Antibody edits against Bacteroidales ATP synthase subunit delta

The target, ATP synthase subunit delta from Bacteroidales (residues unprefixed): MNIGIISMRYAKALLKFSEENKEEKAVYAEMATLSETFQHVPSLQQALLNPVYSDKQKVTLLISAACGKTQPTQSALRFFELVTEHKRAGYMMFIANSYVTQYRVSKSIIKSKLIVPTQVSATTSKKLQDLVENQTKCHVEFEVKVDKSIGGGFILEYDTYRLDASVRSQLSKLNRALKN

The starting antibody Fv (heavy chain H:, light chain L:, each numbered sequentially): VH: QVQLQQSDAELVKPGASVKISCKASGYTFTDYQMHWAKQKPEQGLEWIGYIYPEDGATKYNEKFKGKATLTADKSSSTAYMQLNSLTSEDSAVYFCKREGQNHWGQGTTLTVSS VL: DIQMTQSPASLSVSVGETVTITCRASENIGLLFAWYQQKQGKSPQLLVYAAENLADGVPSRFSGSGSGTQYSLKINSLQSEDFGSYYCQHNRNYPLTFGGGTRLEIK

In silico complex, binder last:
Amino acid sequence: MNIGIISMRYAKALLKFSEENKEEKAVYAEMATLSETFQHVPSLQQALLNPVYSDKQKVTLLISAACGKTQPTQSALRFFELVTEHKRAGYMMFIANSYVTQYRVSKSIIKSKLIVPTQVSATTSKKLQDLVENQTKCHVEFEVKVDKSIGGGFILEYDTYRLDASVRSQLSKLNRALKN
Amino acid sequence: QVQLQQSDAELVKPGASVKISCKASGYTFTDYQMHWAKQKPEQGLEWIGYIYPEDGATKYNEKFKGKATLTADKSSSTAYMQLNSLTSEDSAVYFCKREGQNHWGQGTTLTVSS
Amino acid sequence: DIQMTQSPASLSVSVGETVTITCRASENIGLLFAWYQQKQGKSPQLLVYAAENLADGVPSRFSGSGSGTQYSLKINSLQSEDFGSYYCQHNRNYPLTFGGGTRLEIK
């Protein structure tokens, strides 16, 4: 069984459970923190895989890693108990990452990429970000890339959409028309 | 910094209604449930319910259904609890508390007196 | 509803003493259990979460233990600032319920 597929199923179950409990945003923060802790504290994964630690000890480690010094959500704590009882605490790094991804999709947090032929001002970049957020009604993580080969105009990518308003694209369309 | 600022103490007559407010700052108000609790010295703490400001969903302790109504105003980041048909049994200190954090409002004392 | 039976209801003790407060749940609540401290005129403050974890800023003289249905809070070498009321709470399911409280007073 693929760890990625199993972890995606656990993360989907956690998202559904936390949404029913009206805690999905709080759990998103907890899973993001847990993911960050896995990146910076490699011994956490080693401890979760160690069969000498009890289920209670593994749950306690997960709480500390995800919640730090604050009271955990009911959803996260019950989930940590469930996962450790099922002997799958070792999957938590992948489960946390999958939850963060699935939560972003479910809440329409989109990544936008603007490709331009030359650097744009911070003011211009901010105006474009505001425009995308206003039109999509989504919270947007915005990235600007410079690609001189587009010649002029811009290419805007967000989610699965791509708007190619570059000079390169317009010249390509004209060239095809002239051949016919 | 998370802060929960509750409205001032109330002195009201039996049978009246009161609306206690809890203004939140220092976090995204719609991200977390807001809980309410009642405290009388002889009865300790009682959980009343919560509201989830994102969609307005509520959950109530059955003991307080019909007594308490929880609402939230996203634009002002303020949660409200309305208490109806007040009796002397409703005289207490009422607290708001955000889920998942160690932050309580300062408490609102309600005195129901004839 | 899950009932939380907390004992004792009050204690009169001196600075430097060690005390233990207990809480029993009517059902298994696992680690979905917390202790709160409340000083007179103040709101409750989280002391212990997940049965055994100290909240931020809580001195190491406090310790929580337990799981299942039996829980305790131990305070070693009491300090003058530790007097007040203590409440246990579960968050296993709704309604959330508190223990009856323990008032810790200076002898």
């Amino acid at each position: 069984m693929n760890i990625g597929i199993i972890s995606m199923r656990y993360a989907k179950a956690l998202l559904k459970f936390s949404e029913e409990n009206k805690e999905e945003k709080a759990v998103y923060a907890e899973m993001a923190t847990l993911s960050e802790t896995f990146q910076h504290v490699p011994s956490l994964q080693q401890a979760l895989l160690n069969p000498v630690y009890s289920d209670k000890q593994k749950v306690t480690l997960l709480i500390s890693a995800a919640c730090g010094k604050t009271q955990p959500t009911q959803s996260a704590l019950r989930f940590f108990e469930l996962v450790t009882e099922h002997k799958r605490a070792g999957y938590m790094m992948f489960i946390a990452n999958s939850y963060v991804t699935q939560y972003r999709v479910s809440k329409s947090i989109i990544k936008s990429k603007l490709i331009v032929p030359t650097q744009v001002s911070a003011t211009t970049s901010k105006k474009l970000q505001d425009l995308v957020e206003n039109q999509t009604k989504c919270h947007v993580e915005f990235e600007v890339k410079v690609d001189k080969s587009i010649g002029g105009g811009f290419i805007l990518e967000y989610d699965t959409y791509r708007l190619d308003a570059s000079v390169r694209s317009q010249l390509s369309k004209l060239n095809r028309a002239l051949k016919n | 910094q998370v802060q929960l600022q509750q409205s001032d103490a109330e002195l009201v007559k039996p049978g009246a209604s009161v609306k206690i407010s809890c203004k939140a700052s220092g976090y995204t108000f719609t991200d977390y449930q807001m809980h309410w609790a009642k405290q009388k010295p002889e009865q300790g703490l009682e959980w009343i319910g919560y509201i989830y400001p994102e969609d307005g969903a509520t959950k109530y302790n059955e003991k307080f259904k019909g007594k308490a109504t929880l609402t939230a105003d996203k634009s002002s980041s303020t949660a409200y609890m309305q208490l109806n048909s007040l009796t002397s049994e409703d005289s207490a200190v009422y607290f708001c508390k955000r889920e998942g954090q160690n932050h309580w409002g300062q408490g609102t004392t309600l005195t129901v007196s004839s | 509803d899950i009932q939380m039976t907390q004992s004792p209801a009050s204690l009169s003790v001196s600075v430097g003493e060690t005390v233990t407060i207990t809480c029993r749940a009517s059902e298994n609540i696992g680690l979905l259990f917390a202790w709160y401290q409340q000083k007179q005129g103040k709101s409750p403050q989280l002391l212990v979460y997940a049965a055994e974890n100290l909240a931020d800023g809580v001195p190491s003289r406090f310790s929580g233990s337990g799981s299942g249905t039996q829980y305790s809070l131990k305070i070693n070498s009491l300090q003058s600032e530790d007097f007040g009321s203590y409440y246990c709470q579960h968050n296993r399911n709704y309604p959330l319920t508190f223990g009856g409280g323990t008032r810790l007073e200076i002898k």

All structures and binding effects described here are computed predictions, not measurements.

Q: In the starting template, H:Thr30 grazes Lys25, H:Gln33 hydrogen-bonds to the Asn21 and Lys22 backbone, H:Ala57 rests against Lys22, and the L:Arg92 backbone bonds to like-charged Arg78. Is combining H:T30F, H:Q33G, H:A57P and L:R92Y worthwhile?

A: Probably not; binding is predicted to fall sharply, and no reliable complex emerges. Glycine cannot replace glutamine's side-chain hydrogen bonds, but any of the edits could be responsible.

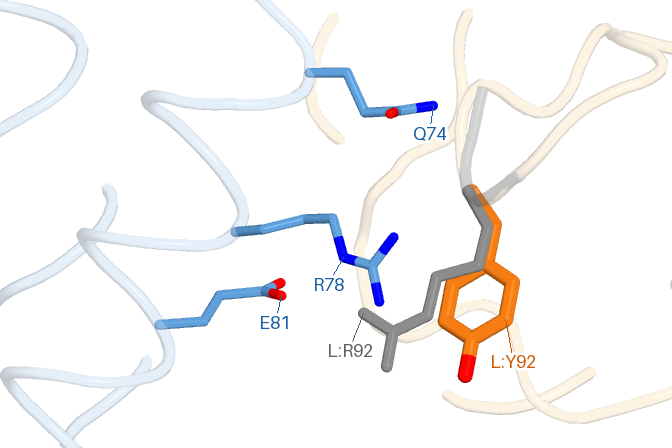
L:R92Y is overlaid on the template's pose near Gln74, Arg78 and Glu81, with the old side chain gray, the new orange and target residues blue. These views use one predicted model apiece and draw its polar contacts as dashes; the description keeps to bonds found in a majority of the models.

Q: H:Tyr52 lies against Lys22 and Glu24, hydrogen-bonding to the latter. Is H:Y52W affinity-enhancing, affinity-reducing or affinity-neutral?

A: Strongly affinity-reducing, by prediction. The mutant cannot be placed with confidence. Tryptophan lacks the hydroxyl and may be too bulky here.

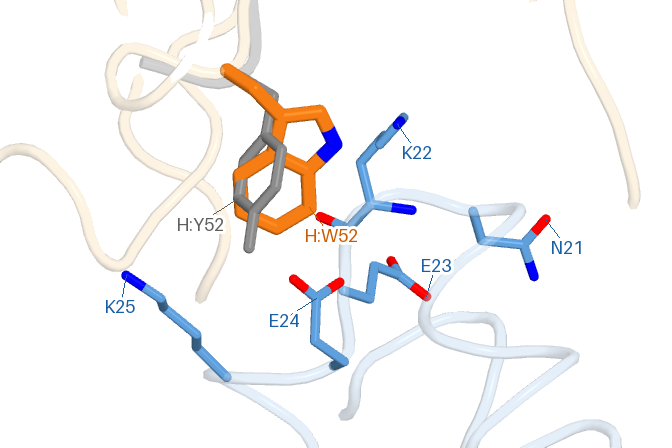
H:Y52W is overlaid on the template's pose beside Lys22 and Glu24.

Q: In CDR-L1, L:Leu31 touches Lys56, Val59 and Leu77, and its backbone bonds to Glu81. Is L:L31P likely to gain or lose affinity?

A: Likely neither; predicted affinity holds, and the template stays. Proline contacts Ile63 and Leu77 but lacks the Glu81 bond. The salt bridge from L:Glu52 to Lys56 also goes, perhaps offset by new packing of L:Leu32 against Pro72 and L:Tyr94 against Gln74.

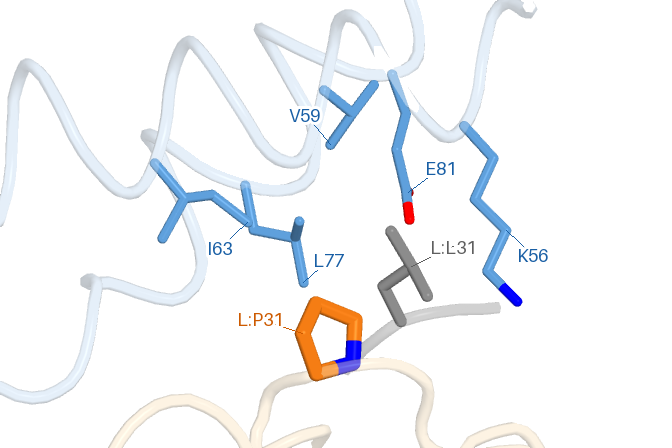
L:L31P is shown with Lys56, Val59, Ile63, Leu77 and Glu81.

Q: L:L31H replaces that same leucine, while L:N93V changes a CDR-L3 residue skimming Gln74. Does the pair leave binding better or worse?

A: Worse, the prediction says. Histidine keeps leucine's contacts and adds a hydrogen bond to Glu81, while valine only brushes Gln74 and Arg78. These contacts do not explain the decline.

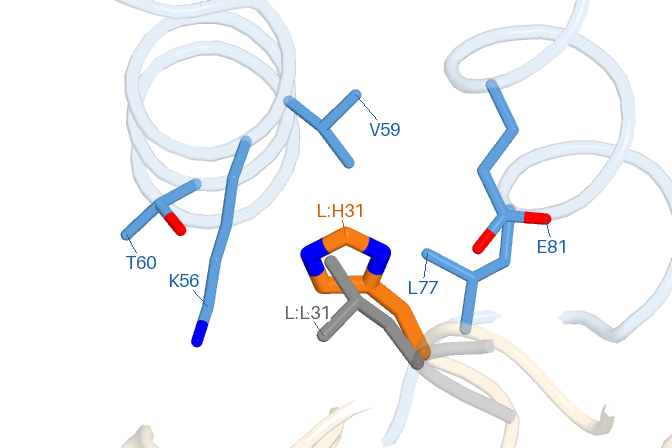
L:L31H is shown among Lys56, Val59, Leu77 and Glu81.

Q: H:Tyr50 in CDR-H2 leans on Lys22. Does H:Y50D enhance binding?

A: No, predicted binding drops steeply, leaving no dependable pose. Although aspartate could attract lysine, it probably cannot fill the space the ring occupies.

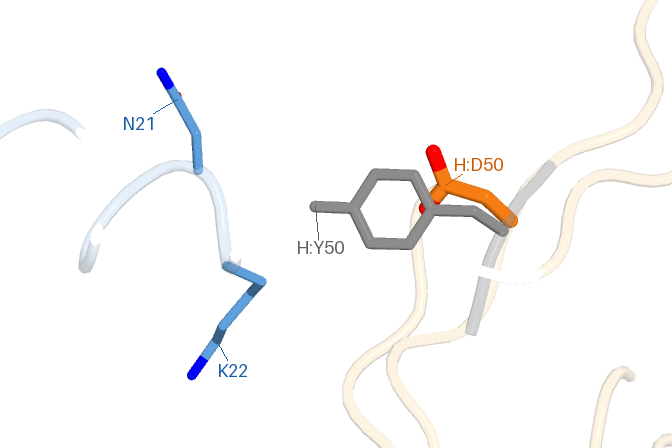
H:Y50D appears beside Asn21 and Lys22.

Q: H:Thr30 grazes Lys25, H:Asp31 forms a salt bridge with it, L:Leu31 meets Val59 and Leu77, and L:Glu52 pairs with Lys56. How do H:T30I, H:D31T, L:L31N and L:E52S together change binding?

A: They erode predicted binding severely, and the new contacts are uncertain. Removing acidic partners of the target's lysines is a plausible cause, as is making a hydrophobic contact polar.

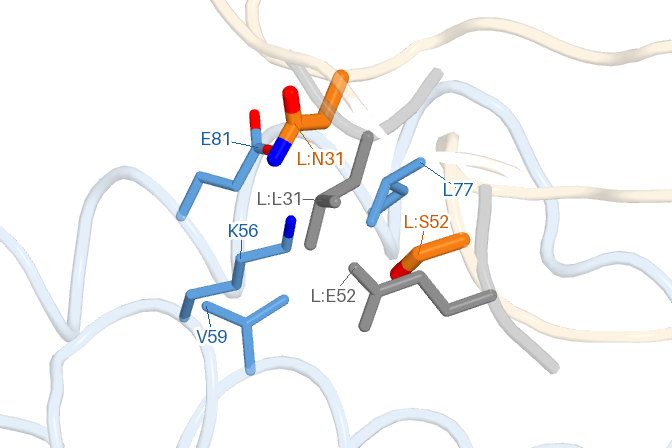
L:L31N and L:E52S appear with Lys56, Val59, Leu77 and Glu81.

Q: H:Glu54 pairs with Lys25. Framework L:Tyr49 contacts Ile63, Lys69, Gln71 and Pro72 and bonds to the Gly68 backbone. L:Asn53 skims Thr60 and Ile63, and the L:Asn91 backbone bonds to Gln74. Are H:E54D, L:Y49D, L:N53H and L:N91Q worth making together?

A: Probably not; a large loss is predicted, without a trustworthy structure. Taking the tyrosine ring off the target's loop may matter, though its effect is not isolated.

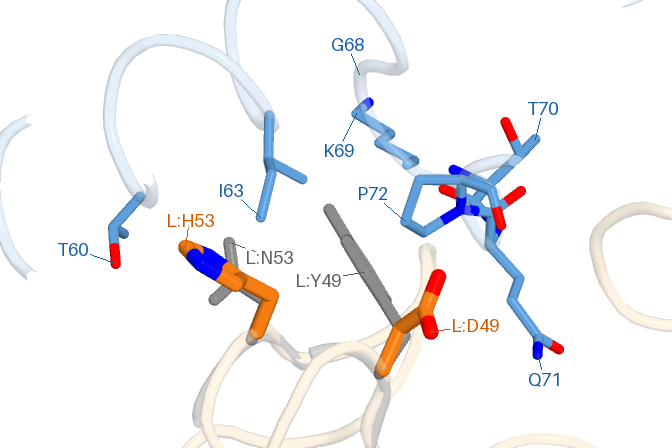
L:Y49D and L:N53H are overlaid on the template's pose near Thr60, Ile63 and Gly68 through Pro72.

Q: L:Leu32 in CDR-L1 sits against helical Gln74, Leu77 and Arg78. How would you categorise the effect of L:L32F on affinity?

A: Affinity-enhancing, as computed, so this mutant becomes the template. Phenylalanine touches the same residues, and its broader face probably covers them better. Elsewhere, the H:Gly100 backbone gains a hydrogen bond to Thr70, and the L:Leu31 and L:Ala50 backbones bond to Gln71, although L:Leu31 loses contact with Lys56 and Val59.

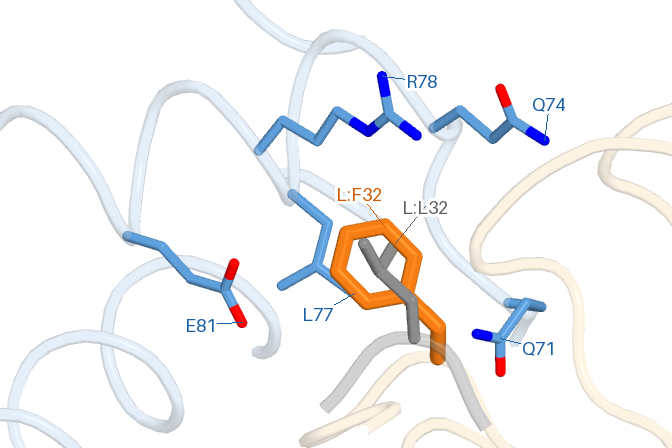
L:L32F is shown with Gln71, Gln74, Leu77 and Arg78.

Q: L:Leu31 and L:Phe32 both touch Leu77, and the ring also meets Gln74 and Arg78. Is L:L31D with L:F32E likely to gain or lose affinity?

A: It is predicted to lose a great deal, with no credible bound arrangement. Carboxylates presumably suit hydrophobic Leu77 poorly and may be repelled by Glu81.

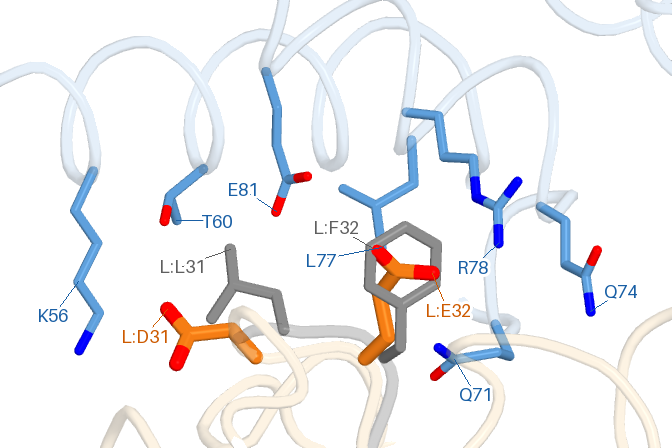
L:F32E and L:L31D are overlaid on the template's pose near Gln74, Leu77, Arg78 and Glu81.

Q: In CDR-H3, H:Gly100 bonds through its backbone to Thr70, which H:Asn102 scarcely reaches. Do H:G100Q and H:N102D leave binding better or worse than the template's?

A: Better, by prediction, and both are carried forward. Glutamine keeps the backbone bond and extends to Glu30, packing and hydrogen-bonding there. Aspartate makes no persistent target contact, so the reach to Glu30 is a plausible explanation, but the edits are not tested separately.

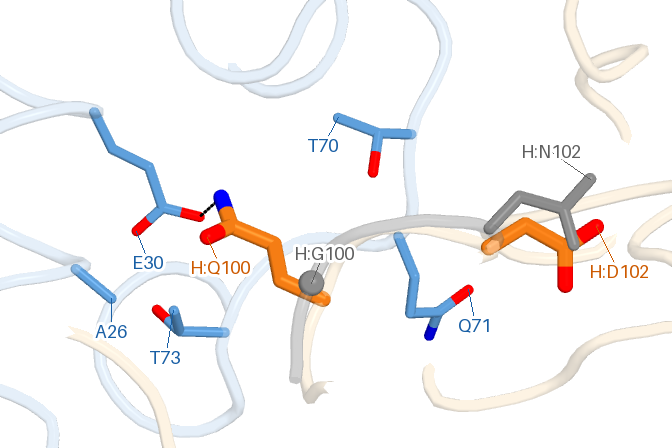
H:G100Q and H:N102D appear with Glu30, Thr70 and Thr73.

Q: H:Tyr32 in CDR-H1 covers Ala26. Does H:Y32F enhance binding?

A: No, modelled binding is essentially unaltered, and tyrosine stays. Phenylalanine still covers Ala26, while H:Gln100 picks up Thr73. The hydroxyl seems dispensable against this small nonpolar residue.

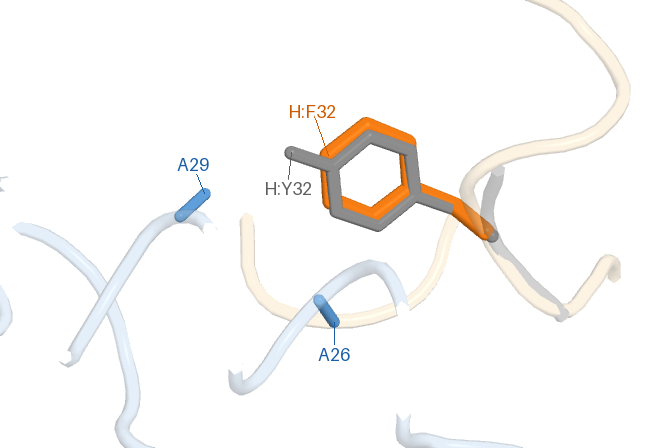
H:Y32F is shown beside Ala26 and Ala29.

Q: H:Gln100 bonds to Glu30 and Thr70, and the L:Arg92 backbone bonds to Arg78. Briefly, how does H:Q100R with L:R92N change binding?

A: It leaves predicted binding about as is, so neither edit is kept. Arginine forms a salt bridge with Glu30 and trades the Thr70 backbone bond for one to Gln71. Asparagine removes the like-charge pairing and adds a hydrogen bond to Arg78. These attractive contacts leave the lack of gain unexplained.

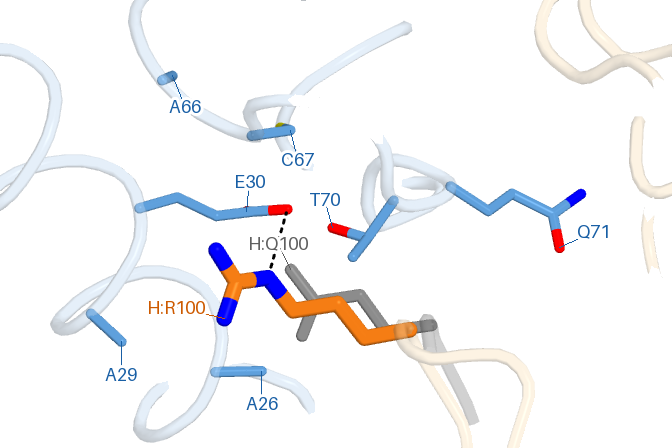
H:Q100R is shown with Glu30, Thr70 and Gln71.

Q: H:Ala57 touches Lys22, L:Glu52 pairs with Lys56, L:Asn53 grazes Thr60, and L:Arg92 holds its positive charge near Arg78. Is combining H:A57S, L:E52D, L:N53S and L:R92Y worth it?

A: Probably, yes. A gain is predicted, and all four enter the template. Tyrosine keeps the backbone bond and lies against Arg78, while the other new residues preserve their predecessors' contacts. Elsewhere, L:Leu46 gains packing against Gln71 and H:Gln100 loses its Thr70 bond. Replacing repulsion with aromatic packing may help, but cannot be credited alone. L:R92Y also appears in the first mutant, whose other edits may have outweighed it.

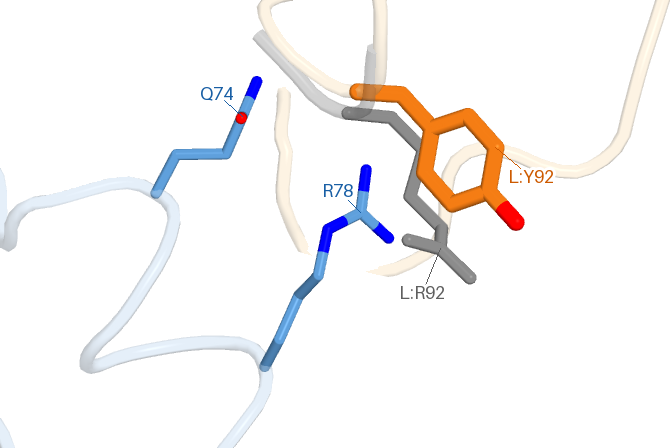
L:R92Y appears beside Gln74 and Arg78.

Q: L:Phe32 still rests on Gln74, Leu77 and Arg78. Is L:F32W likely to gain or lose affinity?

A: It is expected to lose affinity, so phenylalanine stays. Tryptophan meets the same residues, H:Gln100 regains its Glu30 packing and Thr70 bond, and L:Tyr94 bonds to Gln74. The contacts do not account for the loss; perhaps leucine underfills this site and tryptophan crowds it.

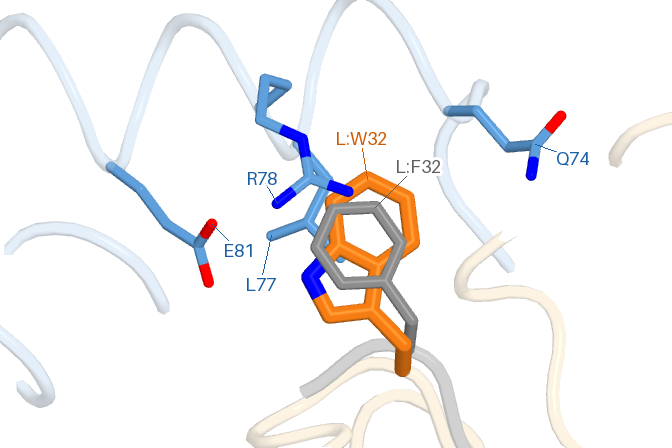
L:F32W is shown with Gln74, Leu77, Arg78 and Glu81.

Q: H:Glu54 pairs with Lys25, H:Glu99 abuts like-charged Glu23, H:Gln100 engages Glu30 and Thr73, and L:Tyr92 lies against Arg78. Do H:E54D, H:E99G, H:Q100T and L:Y92K leave binding better or worse?

A: Far worse in the prediction, which yields no reliable pose. Shorter side chains may fail to reach Lys25 and Glu30, and lysine returns positive charge near Arg78, possibly outweighing any relief at Glu23.

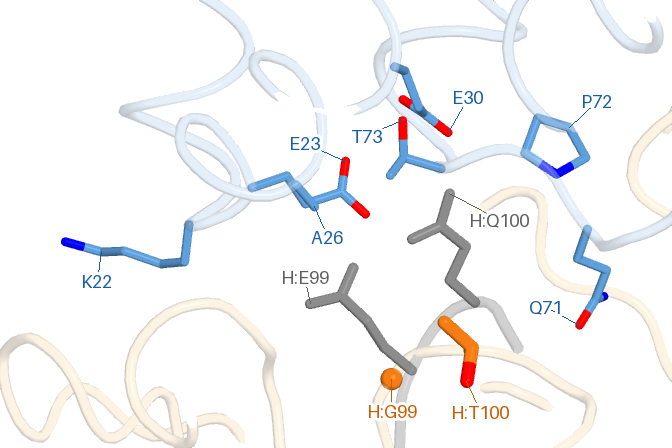
H:Q100T and H:E99G are overlaid on the template's pose near Glu23, Glu30 and Thr73.

The best design carries H:A57S, H:G100Q, H:N102D, L:L32F, L:E52D, L:N53S and L:R92Y, and is predicted to bind far better than the start, with a confidently modelled interface.

Its sequence: VH: QVQLQQSDAELVKPGASVKISCKASGYTFTDYQMHWAKQKPEQGLEWIGYIYPEDGSTKYNEKFKGKATLTADKSSSTAYMQLNSLTSEDSAVYFCKREQQDHWGQGTTLTVSS VL: DIQMTQSPASLSVSVGETVTITCRASENIGLFFAWYQQKQGKSPQLLVYAADSLADGVPSRFSGSGSGTQYSLKINSLQSEDFGSYYCQHNYNYPLTFGGGTRLEIK

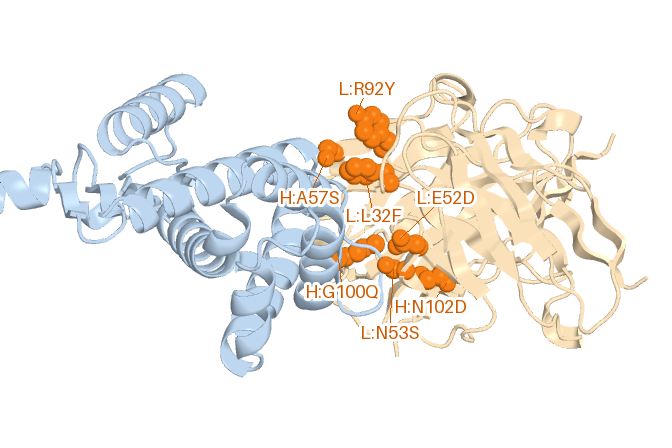
The whole final complex shows the target in pale blue and the binder in pale orange, with side chains that differ from the start as orange spheres.

On the heavy chain, the predictions favor acidic partners for the target's lysines: H:Asp31 and H:Glu54 for Lys25, and H:Asp55 for Lys22. They also favor retaining H:Tyr50, H:Tyr52 and probably the hydrogen-bonding H:Gln33. Tyrosine or phenylalanine serves at H:32, and a long hydrogen-bond donor at H:100 appears to suit Glu30.

On the light chain, they favor phenylalanine over leucine or tryptophan at L:32, against Gln74, Leu77 and Arg78, with leucine or proline beside it at L:31. The best design also has L:Tyr49 on the target's loop, an acid at L:52 for Lys56, and L:Tyr92 against Arg78, though these are only tested in combinations.

The predictions argue against enlarging H:Tyr52 or L:Phe32 to tryptophan and against replacing aromatic or hydrophobic packing residues with acids, even near a positive charge. More tentatively, they discourage removing the salt bridges to Lys25 and Lys56 or placing positive charge beside Arg78.